The chemical problem at this site was how to grip a surface where oily and charged side chains lay close together. On the target, a bacterial ribosomal subunit interface protein, isoleucines and aromatic rings shared a set of strands and loops with lysines, arginines and acids. An antibody Fv had to cover the first kind without stranding the second.

Target sequence: MKIVYYLKNLKNLPQGVVDFIKRKSKKLEKIEEKEGEGILEIELRKDKETKEKSGIYKVKVIFDTPKRTANIIWGFGKNFYQAINDAFKKLYRSLRR

Starting Fv sequences: VH: EVQLVESGGGLVQPGKSLKLSCEASGFSFSLHFMHWVRQAPGRGLESVAYISRLGANPKYADAVKGRFTVSRDNAKNLLFLQMNILKSEDTAMYYCARFKTEDGYWGQGTMVTVSS VL: DIQMTQSPSSLPASLGDRVTINCQASQDISDFVNWYQQKPGKAPKLLIYYASHLEDGVPSRFSGSGSGRDSSFTISSLESEDIGSYYCQQTIELFYTFGPGTKLEIK

Predicted complex (target, then binder):
Amino acid sequence: MKIVYYLKNLKNLPQGVVDFIKRKSKKLEKIEEKEGEGILEIELRKDKETKEKSGIYKVKVIFDTPKRTANIIWGFGKNFYQAINDAFKKLYRSLRR
Amino acid sequence: EVQLVESGGGLVQPGKSLKLSCEASGFSFSLHFMHWVRQAPGRGLESVAYISRLGANPKYADAVKGRFTVSRDNAKNLLFLQMNILKSEDTAMYYCARFKTEDGYWGQGTMVTVSS
Amino acid sequence: DIQMTQSPSSLPASLGDRVTINCQASQDISDFVNWYQQKPGKAPKLLIYYASHLEDGVPSRFSGSGSGRDSSFTISSLESEDIGSYYCQQTIELFYTFGPGTKLEIK
Repeated sequence: MKIVYYLKNLKNLPQGVVDFIKRKSKKLEKIEEKEGEGILEIELRKDKETKEKSGIYKVKVIFDTPKRTANIIWGFGKNFYQAINDAFKKLYRSLRR
Repeated sequence: EVQLVESGGGLVQPGKSLKLSCEASGFSFSLHFMHWVRQAPGRGLESVAYISRLGANPKYADAVKGRFTVSRDNAKNLLFLQMNILKSEDTAMYYCARFKTEDGYWGQGTMVTVSS
Repeated sequence: DIQMTQSPSSLPASLGDRVTINCQASQDISDFVNWYQQKPGKAPKLLIYYASHLEDGVPSRFSGSGSGRDSSFTISSLESEDIGSYYCQQTIELFYTFGPGTKLEIK
């Protein structure tokens, strides 16, 4: 599985965040066994805080294989770990059909 | 800069075929999902088709299933729409698009007119 | 496919008015909805993504909300530059479908 990272409004990608993403993505390997090597796109973004906005940490997840079209999933949270967890929970729900 | 340039539109009689092309530049074309969207004169936006990065499992609007085929050539940065068995209701401006959640790039459109 | 509906289809309004446009999906789309503005002769422009998040550079008078099948788009105080057509778009499925549009006009 190829994992592609994009950073928005961030200087670098902390290794702890990378390790967490890799752990959360492990279940995708079962899909790859059936569908071929996939592409997992991860975008990490910190938006400017606004009066109306909850959760300024954002993670976009896109996963596609040679046999499956991607779903676009956003996760949100007070930190990247919450946002990543939110995104992967939604991703796995969408991949179940 | 991102550019999408559609071509191949024109006037055509019902029942005939037309092939639209879209040339992409200014981004890594093979890393992006590509879309065709149409807009009939005075009407709203209608998604026609999309194709994934790896070309698998294209999706179509019900109105065009079985008549239209989307394809891509990642080596040449080209997106295509083969339109067969054209009907008057297919008359529209056809846009090539690259959609992302936080942005969307559209070409200028190419006009397709289906008239007897 | 997910069908999107939109109300009203045409909206005459006065400068300074609070304007609200509603959108409904044929199934639960959670908060996976975007809003576009289209000026005559131009390509659509993304204003709001993921129901409530403003695109960079979009004025704060624009806002949105949505969950389940229902979403809405609001301009808190209409300005002359806001005239055009507005479209909702579901983004839960990659076959991005649009609402039929709302034409916003100054009366």

Every structure and binding effect described here was predicted by a model, and none is an experimental finding. Numbering runs sequentially along each chain, with no antibody scheme applied. Each variant was built on the incumbent, the best design so far, and compared with it.

The first variant combined heavy-chain A56L in CDR-H2 with light-chain L94E in CDR-L3. The alanine had rested on the target's P66 and K67, the leucine on its N71 and I72. Computed binding went down sharply, and no reliable complex emerged. Crowding at the loop or a charge beside I72 could have been responsible.

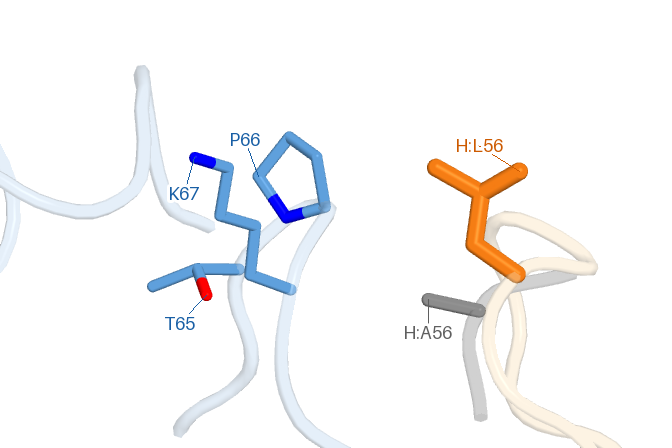
Heavy-chain A56L is shown by target T65, P66 and K67, with the old side chain gray, the new one orange and target residues blue. Throughout, dashed lines are the polar contacts of just the one model drawn; a bond that most other predictions lack is treated as absent in the text.

Next came heavy-chain S52L, at a serine lying against target T69, with light-chain L94K, again at the leucine on N71 and I72. The pair was predicted to impair binding severely. With no dependable pose, I could only suspect that leucine was too bulky or lysine too polar.

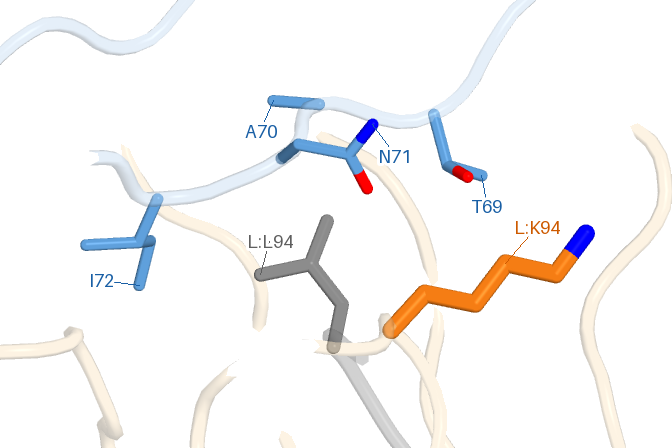
Light-chain L94K is overlaid on the earlier pose near target T69 and A70 to I72.

Heavy-chain S52K changed the same serine, alongside light-chain I92T, where isoleucine had just grazed target N71. Computed binding fell steeply, leaving the placement uncertain. Since the isoleucine touched so little, suspicion fell on the long lysine near the target's basic K67 and R68.

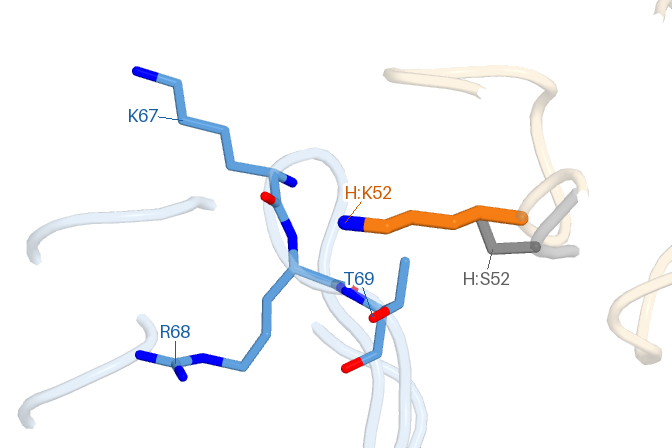
Heavy-chain S52K is overlaid on the earlier pose near target K67, R68 and T69.

Heavy-chain L54V and N57V altered a leucine covering target I39, T65 and P66 and an asparagine brushing K67 and T69. Predicted binding held about level. V54 no longer reached I39, while V57 lay against T69 and hydrogen-bonded to it through the backbone. The gains may have offset the losses.

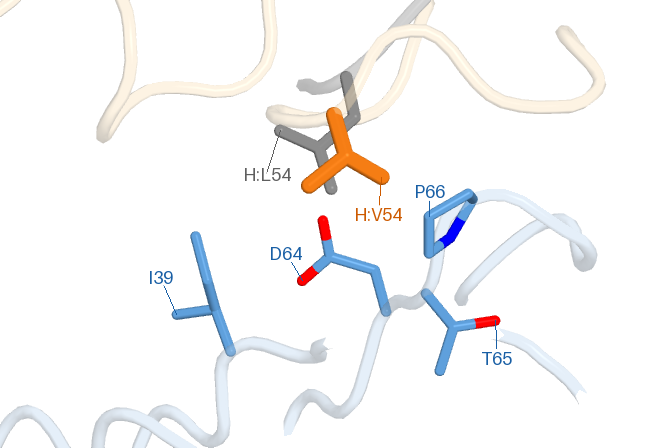
Heavy-chain L54V is shown with target I39, D64, T65 and P66.

That leucine became phenylalanine in heavy-chain L54F, paired with heavy-chain A56E at the alanine on target P66 and K67. Computed binding hardly moved. The ring added G38 and D64 to the leucine's contacts, but E56 only skimmed the loop, so one edit perhaps cancelled the other.

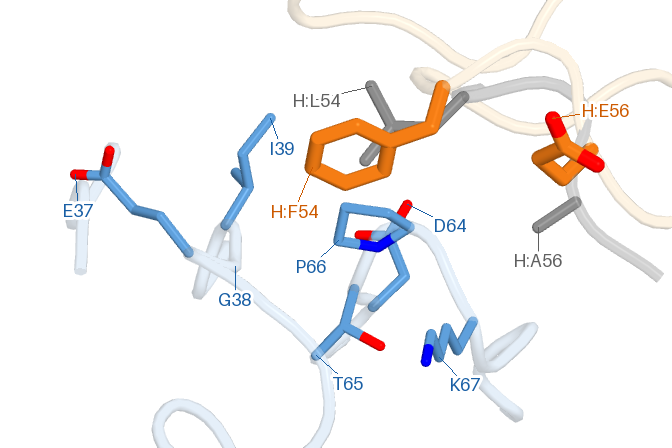
Heavy-chain L54F and A56E are shown by target E37 to I39 and D64 to K67.

Light-chain F32W enlarged a CDR-L1 ring that had grazed target W74, and light-chain D56G removed an acid with no stable partner. The prediction for binding was essentially unchanged. W32 settled against R45, K58 and W74, and the contacts did not explain why this earned nothing.

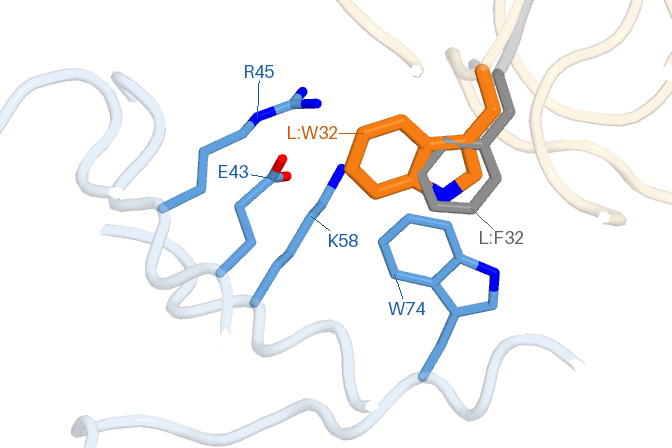
Light-chain F32W is shown with target E43, R45, K58 and W74.

Heavy-chain S52D put an acid in place of the serine on target T69, while light-chain Y50W replaced a CDR-L2 tyrosine on W74. Down went computed binding, by a wide margin, with no trustworthy pose. A charge near the target's D64 or an oversized ring might each have done it.

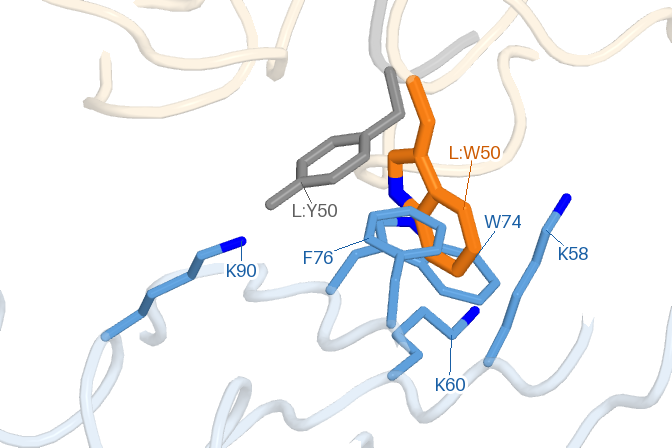
Light-chain Y50W is overlaid on the earlier pose near target K58, K60, W74 and F76.

In light-chain H53R and Y96W, the histidine had lacked a steady contact and the tyrosine had leaned on target I72. Computed binding stayed roughly where it was. R53 merely brushed N9 and K46 to K48, W96 left I72, and heavy-chain K100 lost its salt bridge to target E41. Apparently this design could spare those contacts.

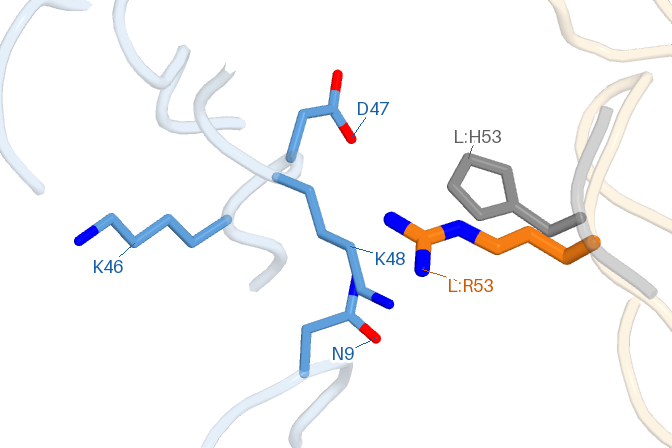
Light-chain H53R is shown with target N9, K46, D47 and K48.

Heavy-chain S52N and A56R changed the serine on target T69 and the alanine on P66 and K67 together. They were predicted to impair binding greatly, and the model found no convincing arrangement. Every replacement of S52 had now accompanied a collapse, suggesting a tight space, although each had come with a second edit.

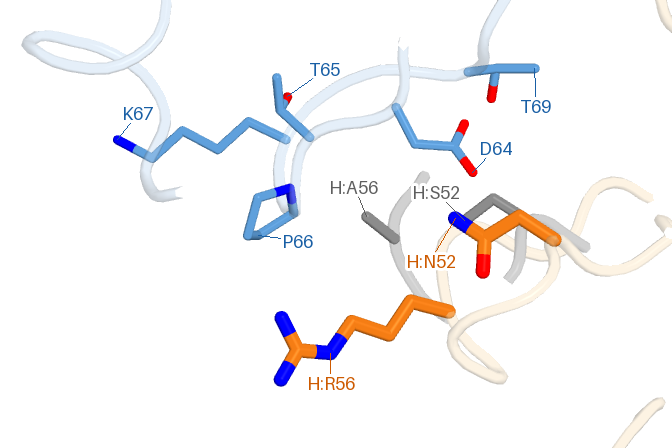
Heavy-chain S52N and A56R are shown by target D64 to K67 and T69.

Heavy-chain D103N in CDR-H3 and light-chain H53Y changed two residues without steady target contacts. Computed binding went up, and this variant became the incumbent. Y53 hydrogen-bonded to target N9 and lay along K48, while N103 remained uninvolved and heavy-chain K100 lost its bridge to E41. The tyrosine's reach was a plausible cause, but removing the aspartate's charge could also have mattered.

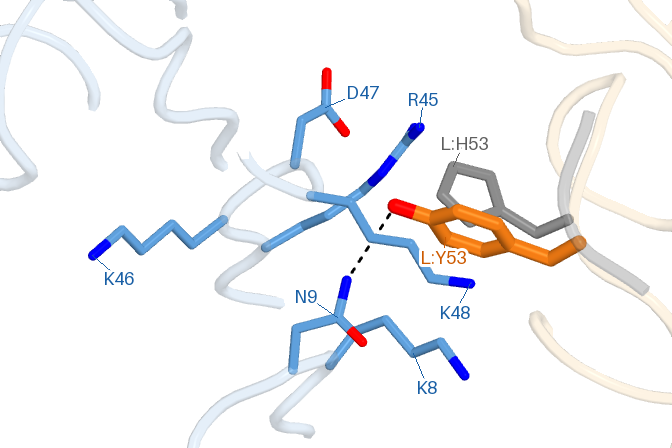
Light-chain H53Y is shown with target K8, N9 and R45 to K48.

On that background, heavy-chain L54F returned with heavy-chain K100Y. The leucine had covered target I39, T65 and P66, and the lysine now rested on Y6. These edits were predicted to improve binding, and both were carried forward. F54 again spread to G38 and D64, Y100 kept the Y6 contact, and heavy-chain R53 gained a backbone hydrogen bond to D64. Broad rings may have fitted better, though phenylalanine had brought no net gain earlier beside E56.

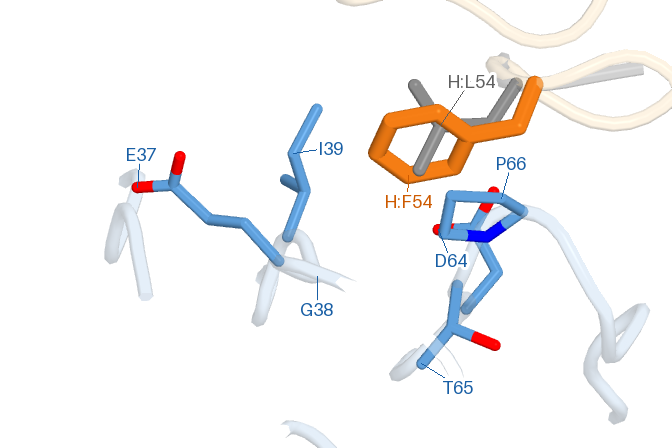
Heavy-chain L54F is shown with target E37 to I39 and D64 to P66.

Light-chain I92N and L94Y followed. In the incumbent, the isoleucine's backbone bonded to target W74, and the leucine lay across A70, N71 and I72. Computed binding rose, so the new incumbent kept both. N92 preserved the backbone bond, Y94 added one to N71 while staying on I72, and light-chain Y96 regained I72. A large, uncharged ring seemed to suit this loop, although the two edits were never separated.

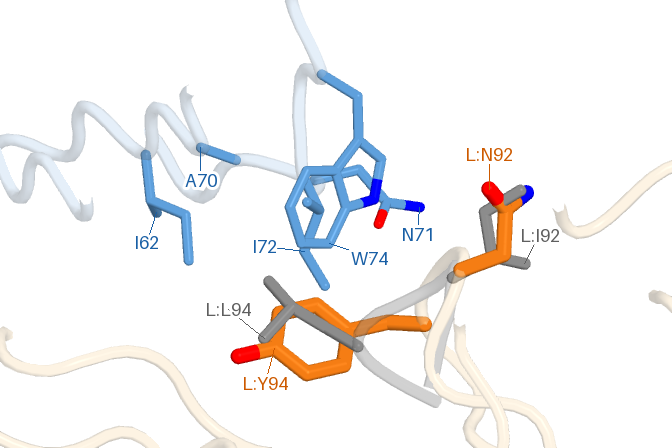
Light-chain I92N and L94Y are shown with target I62, A70 to I72 and W74.

Light-chain S30G removed a serine that grazed target K58 and F76, and light-chain Y96W again replaced the tyrosine on I72. A large drop in computed binding followed. Neither new residue held a contact, and CDR-H2 lost contacts with D64, K67 and T69. Because W96 had been tolerated before, the cause may have been glycine's flexibility or a less forgiving background.

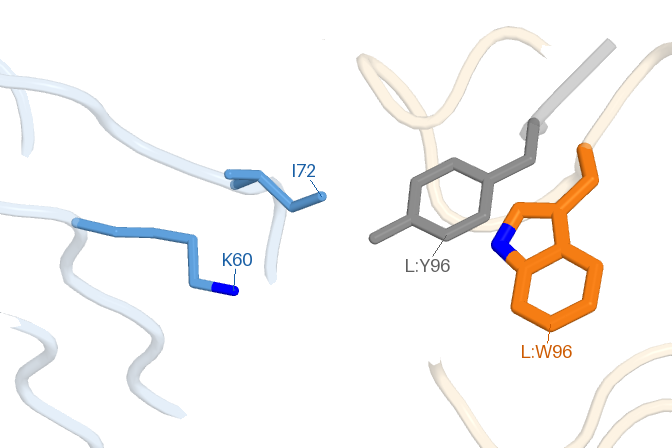
Light-chain Y96W is shown with target K60 and I72.

Heavy-chain Y100T and light-chain Y94P removed two tyrosines. The former had touched target Y6 and hydrogen-bonded to E43, and the latter had held N71 and I72. The model predicted badly impaired binding. T100 reached nothing steadily, and P94 kept only I72, losing the backbone bond to N71. Shorter reach and proline's missing amide hydrogen were both likely contributors.

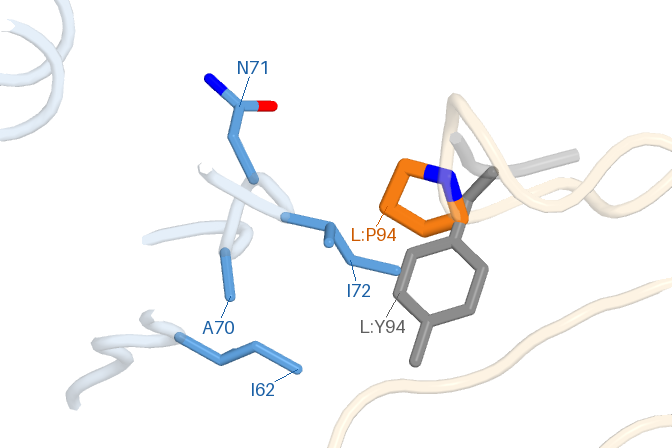
Light-chain Y94P is shown with target I62 and A70 to I72.

Heavy-chain F54N replaced the ring spanning target G38, I39 and D64 to P66, and light-chain Y49E replaced a framework tyrosine on K8. Computed binding went far down. Yet N54 hydrogen-bonded to D64 and the T65 backbone, and E49 formed a salt bridge with K8. These exposed polar bonds probably could not repay the lost packing, and heavy-chain F33 and R53 also lost contacts with D64.

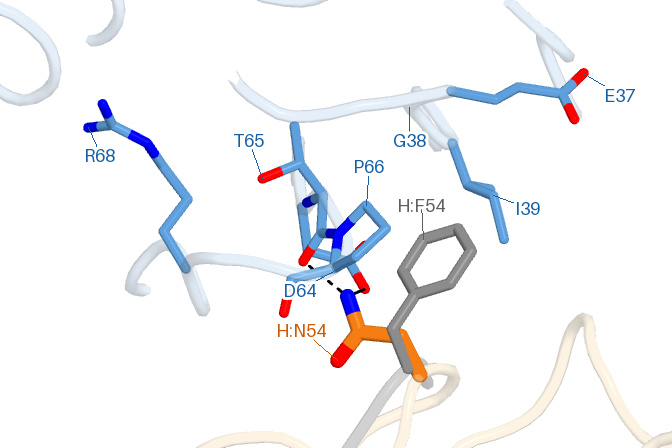
Heavy-chain F54N is shown with target E37 to I39, D64 to P66 and R68.

The best design overall therefore carried heavy-chain L54F, K100Y and D103N with light-chain H53Y, I92N and L94Y. Its computed binding was far above that of the start, and its interface was confidently predicted, though light-chain Y53 was not among its final contacts.

Final Fv sequences: VH: EVQLVESGGGLVQPGKSLKLSCEASGFSFSLHFMHWVRQAPGRGLESVAYISRFGANPKYADAVKGRFTVSRDNAKNLLFLQMNILKSEDTAMYYCARFYTENGYWGQGTMVTVSS VL: DIQMTQSPSSLPASLGDRVTINCQASQDISDFVNWYQQKPGKAPKLLIYYASYLEDGVPSRFSGSGSGRDSSFTISSLESEDIGSYYCQQTNEYFYTFGPGTKLEIK

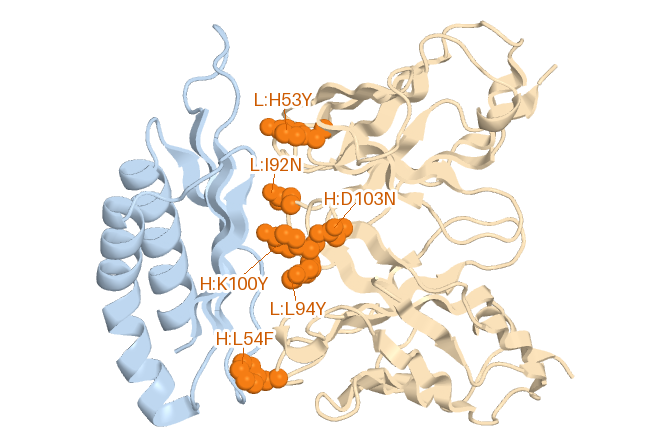
The final complex is shown with the target pale blue, the binder pale orange and the changed side chains as orange spheres.

What the predictions favored was broad, uncharged packing surrounded by well-placed charges. Heavy-chain F54 covered target I39 and P66, heavy-chain F33 covered I62, and heavy-chain Y100 joined Y6 to E43. Light-chain F32 and Y50 met target W74, while light-chain Y94 and Y96 enclosed I72. Salt bridges ran from heavy-chain R53 to target E41 and D64, heavy-chain E102 to K8, and light-chain D31 to R45 and K58.

The predictions also favored a small serine at heavy-chain 52 and, less clearly, alanine at heavy-chain 56. With the caution that every edit came in a pair, they argued against charge or proline at light-chain 94, and against trading the interface's aromatic rings for short polar side chains, even when new hydrogen bonds appeared.